# Designing a minibinder against a deazaflavin-dependent oxidoreductase

The target is a nitroreductase family deazaflavin-dependent oxidoreductase from Actinomycetes.

Target sequence: MKAPRALARFNKRVTNPIQSTYAPHLAPWAVITHVGRKSGQTYRTPVVGFRSGSTFAVVLFYGPESDWVRNVRSAGSATITRRGRDLTWSNLRVVPADTAGLPRAARTLGGAARPVLVGDLS

Starting binder sequence: SVKKIIKIFKIILIILGILYTINKKKLEEAKKDGSKEKEAERLQNRLESIENEIGQIKYLFKMFLEKVASQ

This is the structural model for those sequences.
Amino acid sequence: MKAPRALARFNKRVTNPIQSTYAPHLAPWAVITHVGRKSGQTYRTPVVGFRSGSTFAVVLFYGPESDWVRNVRSAGSATITRRGRDLTWSNLRVVPADTAGLPRAARTLGGAARPVLVGDLS
Amino acid sequence: SVKKIIKIFKIILIILGILYTINKKKLEEAKKDGSKEKEAERLQNRLESIENEIGQIKYLFKMFLEKVASQ
């Protein structure tokens, strides 16, 4: 089927320039590199996350049962690409968005019930 | 113009929704065949990437609208 490829190329050409325009000003933009539990293949998942000191918090819009979340929790760590740098994200834990000590932006975006994946950057 | 940019955001979200639907159908077909476990993993992660891109675009759109409202 040829239509999905055309749509994917349009998305790449249109969405990537928009993201490049806002990413330096929005700071929450990151990509998680993780390894599939069944295949061993590497996947990259864009996320909205917020840094506070040495911690990084990602709002889980689609819950903690997402495959990428299972992958990083199974491995115990992941690589975060943020602001042009690769950092190790470890000590991963799922907590409610209103947990004390989280960046306020994570609580605002996550709301009262949405979980957040929190970890340490090194 | 502001109206043009808003229209672009909406078009991107429609395209992402179409891509999600296409890949969701492929995933459901792959799940029917137990021998396609690695393909199902790939499709699941592709769906999750599309879902998170939608979230990122919505967040950008919110920030854009707030910036416009502050002018």

All structures and outcomes here are computed predictions, and none has been confirmed by experiment.

## Along the binder's helices

What does M63E do to the starting design, our first template, given that Met63 on the binder's second helix has no steady contact with the target?

Prediction: The modelled interface is essentially unchanged, and the template stays. Glutamate finds no steady partner either, which probably explains the indifference.

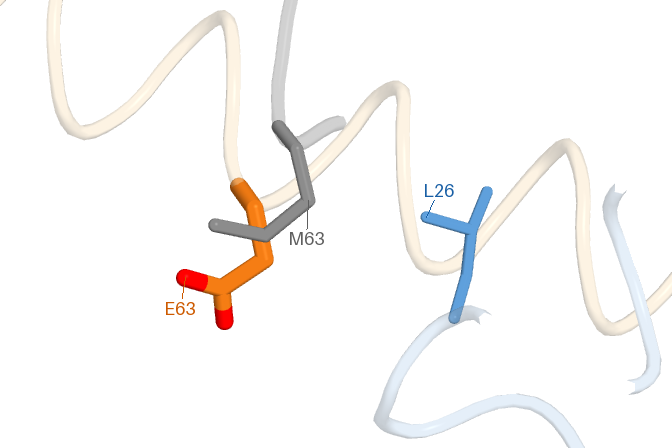
M63E near target Leu26, with the old side chain in gray, the new one in orange and the target in blue. Each close-up shows one of several predicted models, with close polar atoms joined by dashes; the discussion ignores those that don't recur across predictions.

What if N52A and Q56S shorten two side chains on that helix? Binder Asn52 rests on target Thr45 and Pro46, while binder Gln56 lies against target Trp29, Pro46, Val47 and Val48 and hydrogen-bonds to the Val47 backbone.

Prediction: Predicted affinity falls sharply, and neither swap is kept. Both small residues only graze the target. Binder Tyr59 gains contact with target Val48, but polar links to target Arg37, Lys38 and Asp67 disappear. Lost packing may loosen the whole helix, though the two swaps cannot be judged separately.

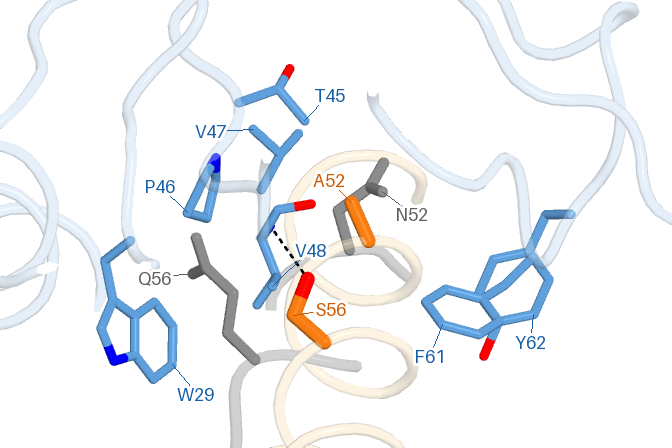
N52A and Q56S with target Trp29, Pro46, Val47 and Val48.

How does a variant with I11E and E48Y fare? Ile11, on the binder's first helix, touches target Phe10. Glu48, on the second, sits against target Ser66, Asp67 and Trp68 and hydrogen-bonds to the backbone of the latter two.

Prediction: The predicted effect is strongly negative, and the variant is dropped. It has no reliable placement on the target. Tyrosine may fail to replace a carboxylate that accepts backbone hydrogen bonds, and a charge beside target Phe10 could also be costly.

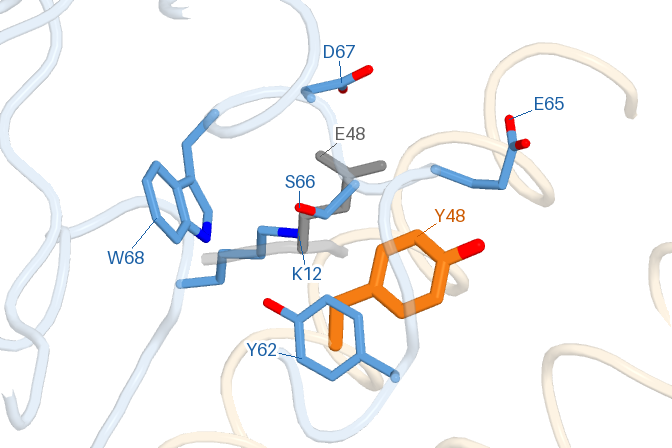
E48Y beside target Ser66, Asp67 and Trp68.

What follows from E51Q with Q56L? Binder Glu51 leans on target Tyr62 and hydrogen-bonds to it through its own backbone. Binder Gln56 bonds to the target's Val47 backbone amid Trp29, Pro46 and Val48.

Prediction: The modelled interface improves, and this variant becomes the template. Gln51 keeps the same contacts, while Leu56 gives up the hydrogen bond and nestles against target Pro28, Trp29 and Val48. Binder Ser49 now touches target Pro46, and binder Asn52 trades its packing for a bond to that proline's backbone. Leucine plausibly suits this nonpolar patch, but neither swap is tested alone.

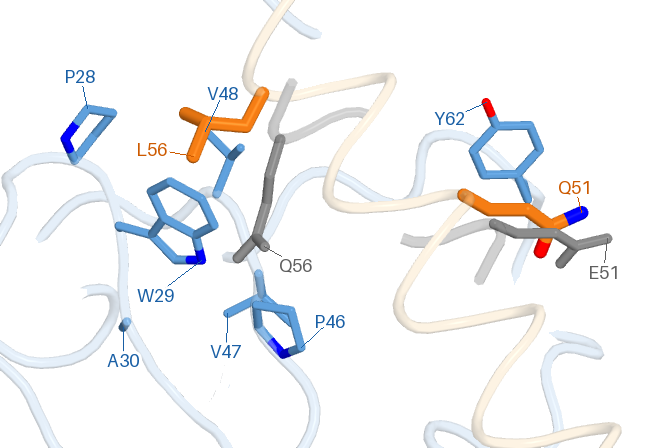
Q56L and E51Q with target Pro28, Trp29, Val48 and Tyr62.

## The polar patch around target Tyr43

What happens with E41L, N45D and E53K? Binder Glu41 hydrogen-bonds to the backbone of target Lys38 and Ser39 and to the Ser39 and Tyr43 side chains. Binder Asn45 touches target Tyr43 and bonds to Asp67, and binder Glu53 contacts target Trp29 and Pro46.

Prediction: The modelled interface deteriorates badly, so the template stands. No dependable binding mode emerges. Leucine cannot make the glutamate's hydrogen bonds, and aspartate would face the like charge of target Asp67; either could contribute.

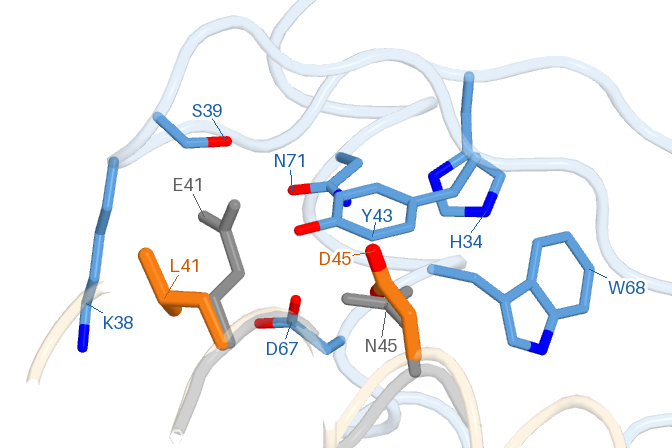
E41L and N45D, overlaid on the template's pose, near target Ser39, Tyr43 and Asp67.

And what of E37W, E41Y and N45Q? Binder Glu37 lies against target Lys38, next to the network that binder Glu41 and Asn45 form around target Tyr43.

Prediction: Predicted affinity falls steeply, and the swaps are discarded. The binder's position becomes uncertain. All three replacements are larger and may not fit the spacing of the polar network.

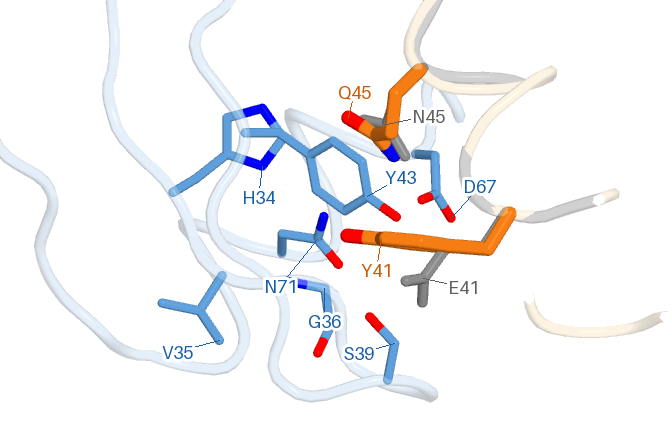
E41Y and N45Q, overlaid on the template's pose, with target Gly36, Ser39, Tyr43 and Asp67.

## The target's Pro46 strand and its flanks

What does N52L do alone, where binder Asn52 hydrogen-bonds to the backbone of target Pro46?

Prediction: The predicted effect is negative, and asparagine stays. Leucine contacts target Tyr62 instead, and the binder shifts, gaining some contacts but losing others with target Pro28, Pro46 and Trp68. The backbone bond probably helps hold the helix in register.

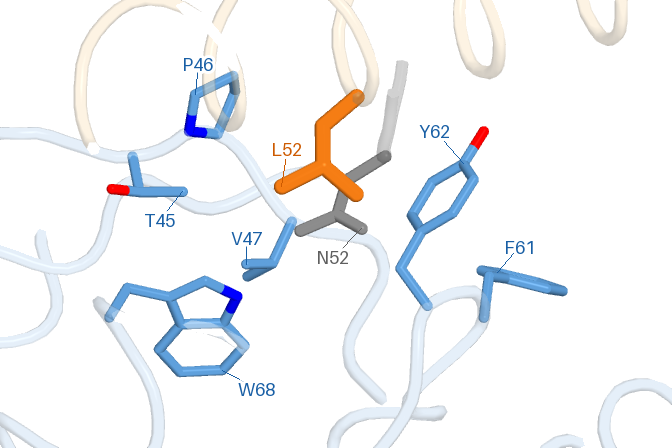
N52L among target Pro46, Phe61, Tyr62 and Trp68.

How do S49Q, E53K and L60W work together? Binder Ser49 touches target Pro46, binder Glu53 touches target Trp29 and Pro46, and binder Leu60 has no steady partner in this template.

Prediction: Predicted affinity rises, and all three swaps enter the template. Gln49 stays on target Pro46 and reaches the Arg44 backbone with a hydrogen bond. Lys53 bonds to target Asn16, and Trp60 brushes target Leu26, Pro28 and Trp29. Binder Ile22 and Asn52 also regain packing on target Pro4 and Pro46, respectively. Longer reach may help, but no single swap can claim the gain.

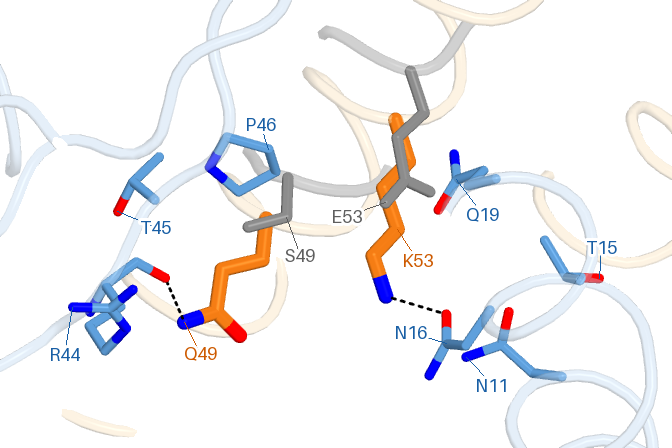
E53K and S49Q with target Asn16, Arg44 and Pro46.

What comes of Q51E with Y59Q? Binder Gln51 sits on target Tyr62, and binder Tyr59 rests against target Pro28, Phe50 and Leu109.

Prediction: The modelled interface deteriorates greatly, and the template is retained. The variant cannot be placed with confidence. Since the starting design accommodates Glu51, suspicion falls on removing the aromatic ring from a nonpolar patch, though that swap is not isolated.

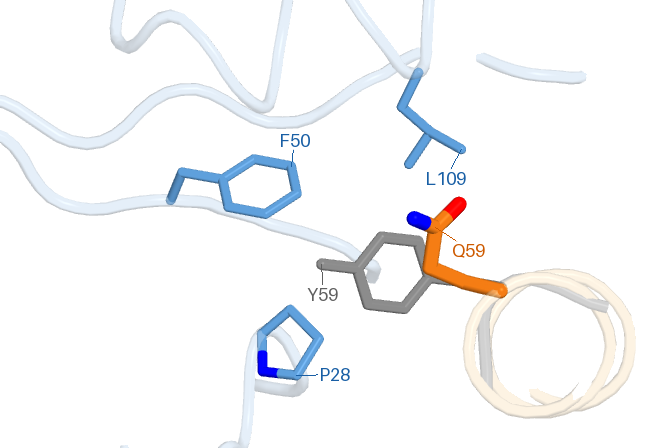
Y59Q, overlaid on the template's pose, by target Pro28, Phe50 and Leu109.

Does Q49V make a difference, given that binder Gln49 touches target Pro46 and bonds to the Arg44 backbone?

Prediction: The predicted effect is about neutral, and the template keeps glutamine. Valine preserves the Pro46 contact without the hydrogen bond, which suggests that this bond is dispensable.

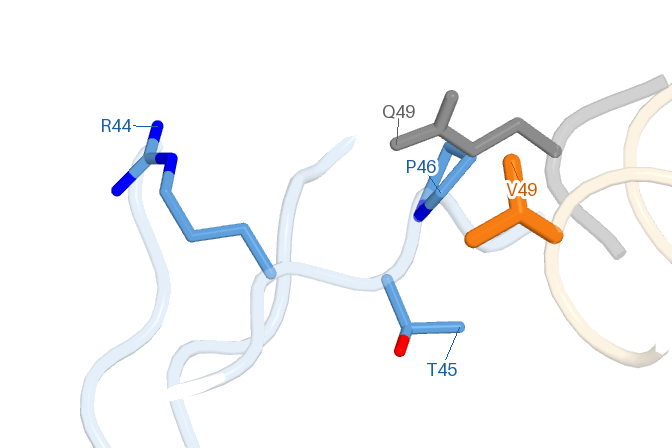
Q49V alongside target Arg44, Thr45 and Pro46.

## Between target Asp67 and Phe61

What is the effect of N45K, where binder Asn45 lies on target Tyr43 and hydrogen-bonds to Asp67?

Prediction: A large fall in predicted affinity rules this swap out. Lysine might be expected to pair with the aspartate, yet no convincing complex forms. The site seems to favor a short, neutral amide over a long, oppositely charged side chain.

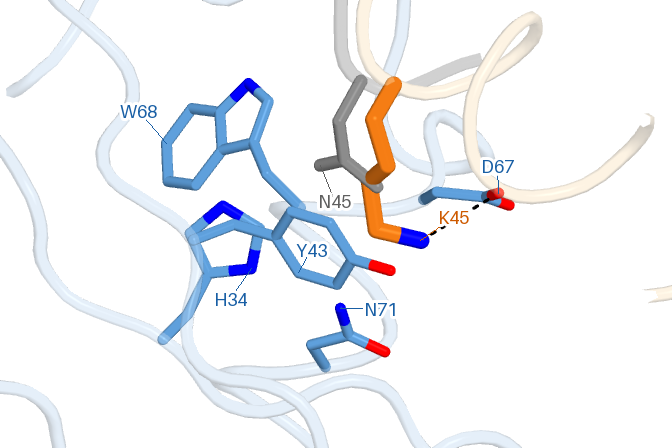
N45K near target His34, Tyr43 and Asp67.

What about G55P, within the binder's second helix, where Gly55 only skims target Val48, Phe61 and Tyr62?

Prediction: The predicted effect is positive, and Pro55 joins the template. Its ring settles against all three target residues, although binder Glu48 loses its packing on target Trp68. Proline usually strains a helix, but filling this nonpolar gap apparently outweighs the cost.

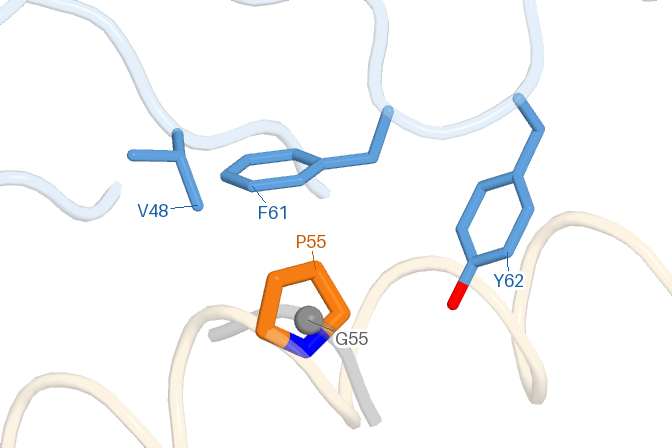
G55P facing target Val48, Phe61 and Tyr62.

How does the template respond to N45M, E48N and Q51I? Binder Asn45 bonds to target Asp67, binder Glu48 bonds to the backbone of target Asp67 and Trp68, and binder Gln51 contacts target Tyr62.

Prediction: The modelled interface deteriorates severely, and none of the swaps is adopted. The binding mode is unresolved. Methionine lacks the amide of Asn45, and asparagine lacks the reach and charge of Glu48, so lost hydrogen bonds are a plausible cause.

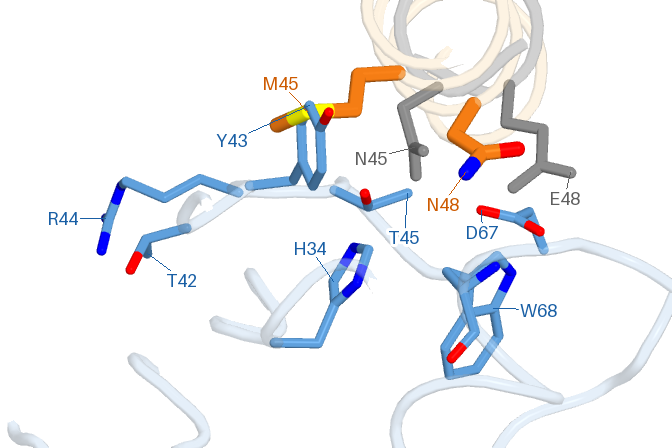
E48N and N45M, overlaid on the template's pose, with target Tyr43, Asp67 and Trp68.

## Around target Lys38 and Ser66

What do E37Q, R42N and Q44D bring? Binder Glu37 touches target Lys38, binder Arg42 grazes target Tyr43, and binder Gln44 lies against target Asp67.

Prediction: The predicted effect is heavily negative, leaving the template as it is. The variant finds no clear position. Asp44 could repel target Asp67, but the modest original contacts do not readily explain so large a loss.

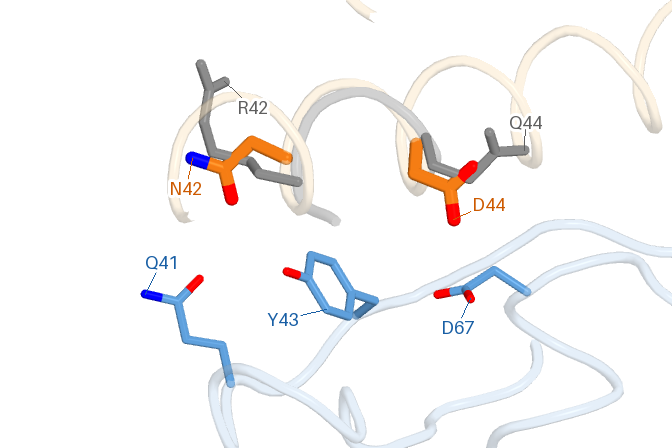
Q44D and R42N, overlaid on the template's pose, near target Gln41, Tyr43 and Asp67.

What if E41R, K53E and P55A are combined? Binder Glu41 hydrogen-bonds to the target backbone from Arg37 to Ser39, and to the Ser39 and Tyr43 side chains. Binder Lys53 now rests on target Pro46, and binder Pro55 on target Val48, Phe61 and Tyr62.

Prediction: Predicted affinity falls far below that of the template, which stays. No trustworthy arrangement is found. Arginine donates hydrogen bonds where the target loop appears to need an acceptor, and the other swaps may add to the loss.

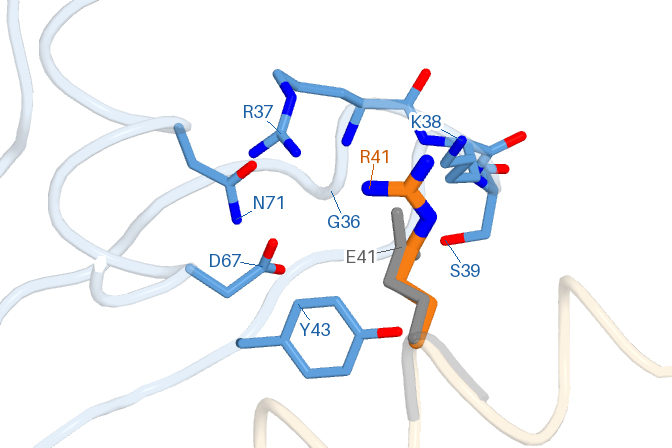
E41R, overlaid on the template's pose, at target Arg37, Lys38, Ser39 and Tyr43.

Where do E48H and L56Y lead? Binder Glu48 touches target Ser66 and bonds to the Asp67 and Trp68 backbone, while binder Leu56 sits against target Trp29 and Val48.

Prediction: The modelled interface deteriorates sharply, and the pair is set aside. The placement is too uncertain to assign contacts. Histidine may be a poor substitute for the carboxylate, or tyrosine may crowd the leucine's site.

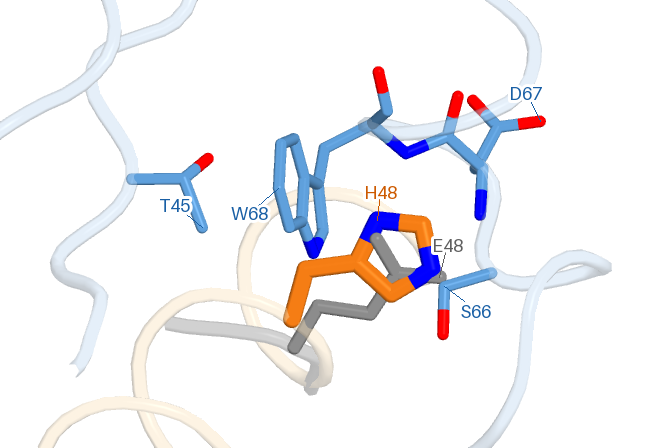
E48H, overlaid on the template's pose, beside target Ser66, Asp67 and Trp68.

How does a variant carrying E41Y, K53R and L56V compare? Binder Glu41 engages the target's Lys38 loop, binder Lys53 meets target Pro46, and binder Leu56 meets target Trp29 and Val48.

Prediction: With a strongly negative predicted effect, it is not carried forward. Like every variant that replaces Glu41, it lacks a well-defined position. That pattern points to the carboxylate's hydrogen bonds, although other swaps are always present too.

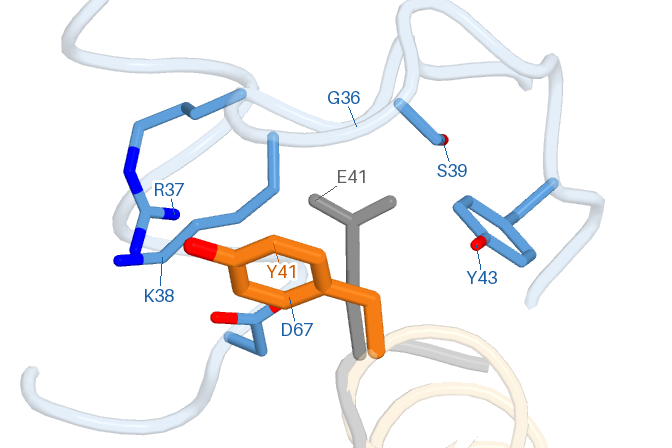
E41Y, overlaid on the template's pose, with target Lys38, Ser39 and Tyr43.

## Between target Pro46 and Tyr62

What does N52Y do, where binder Asn52 both touches target Pro46 and bonds to its backbone?

Prediction: Predicted affinity falls a long way, so Asn52 remains. Tyrosine contacts target Pro46, Val47, Tyr62 and Trp68, but the hydrogen bond is gone and binder Pro55 loses its contact with target Val48. The ring may prop the helix away from the target even while touching more of it.

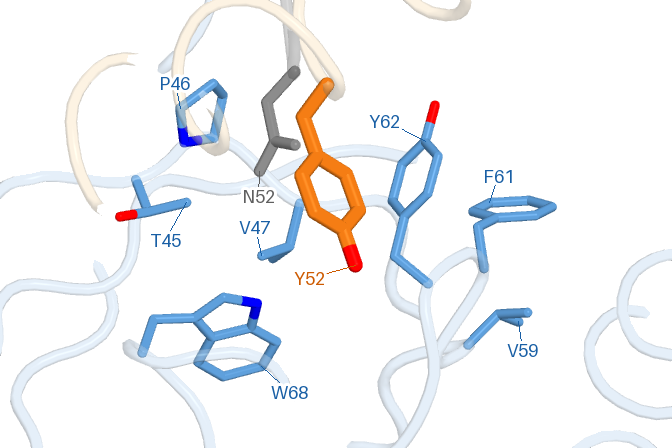
N52Y, with the template overlaid on the new pose, among target Pro46, Val47, Tyr62 and Trp68.

What if N52Y comes with N45H, changing both the binder amide at target Pro46 and the one at target Tyr43 and Asp67?

Prediction: The modelled interface deteriorates greatly against the template, which is kept. His45 still touches target Tyr43 but no longer bonds to Asp67. Tyr52 meets target Pro46, Val47 and Phe61, and binder Pro55 again parts from target Val48. Ring packing seems a poor exchange for these hydrogen bonds.

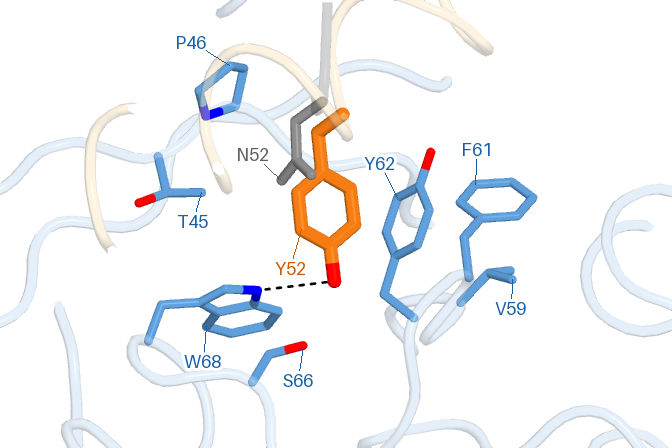
N52Y, with the template overlaid on the new pose, near target Pro46, Phe61 and Tyr62.

## The whole interface

The best design is the template produced by G55P, which also carries S49Q, E51Q, E53K, Q56L and L60W. Its interface is confidently modelled, and its predicted affinity is far above that of the starting design.

Final binder sequence: SVKKIIKIFKIILIILGILYTINKKKLEEAKKDGSKEKEAERLQNRLEQIQNKIPLIKYWFKMFLEKVASQ

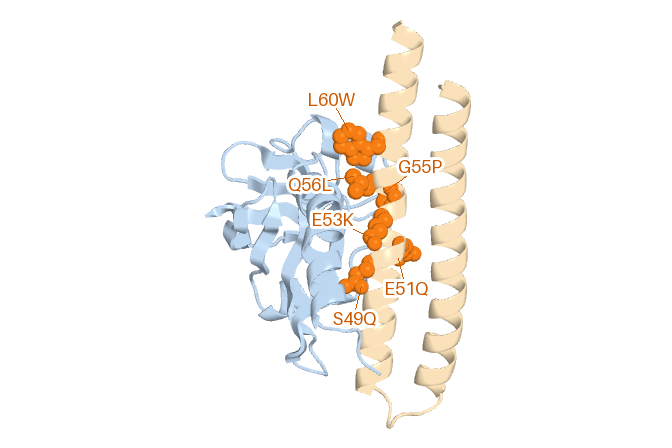
The final complex, with the target in pale blue, the binder in pale orange and side chains that differ from the start as orange spheres.

The predictions favor an interface carried by the binder's second helix, polar at one end and nonpolar at the other. In the polar part, they favor carboxylates at binder Glu41 and Glu48, which accept backbone hydrogen bonds around target Lys38 and Asp67. They also favor short amides at binder Asn45 and Asn52, bonded to target Asp67 and the Pro46 backbone. Single swaps support both asparagines, whereas the case for the glutamates rests on combined swaps.

In the nonpolar part, the predictions favor binder Pro55 against target Val48, Phe61 and Tyr62, the only gain traced to one swap. Combined swaps suggest binder Leu56 for target Trp29 and Val48, and aromatic Tyr59 for target Pro28 and Leu109. Binder Lys53 and Trp60 end up on target Pro46 and Leu26, with their separate value unknown. Binder position 49 accepts glutamine or valine, and position 63 methionine or glutamate.

The predictions argue against replacing the hydrogen-bonding residues with bulky or greasy ones, choosing a side chain for opposite charge alone, and probably placing aspartate at binder position 44 or 45, beside target Asp67. They favor filling nonpolar gaps while leaving the polar anchors in place.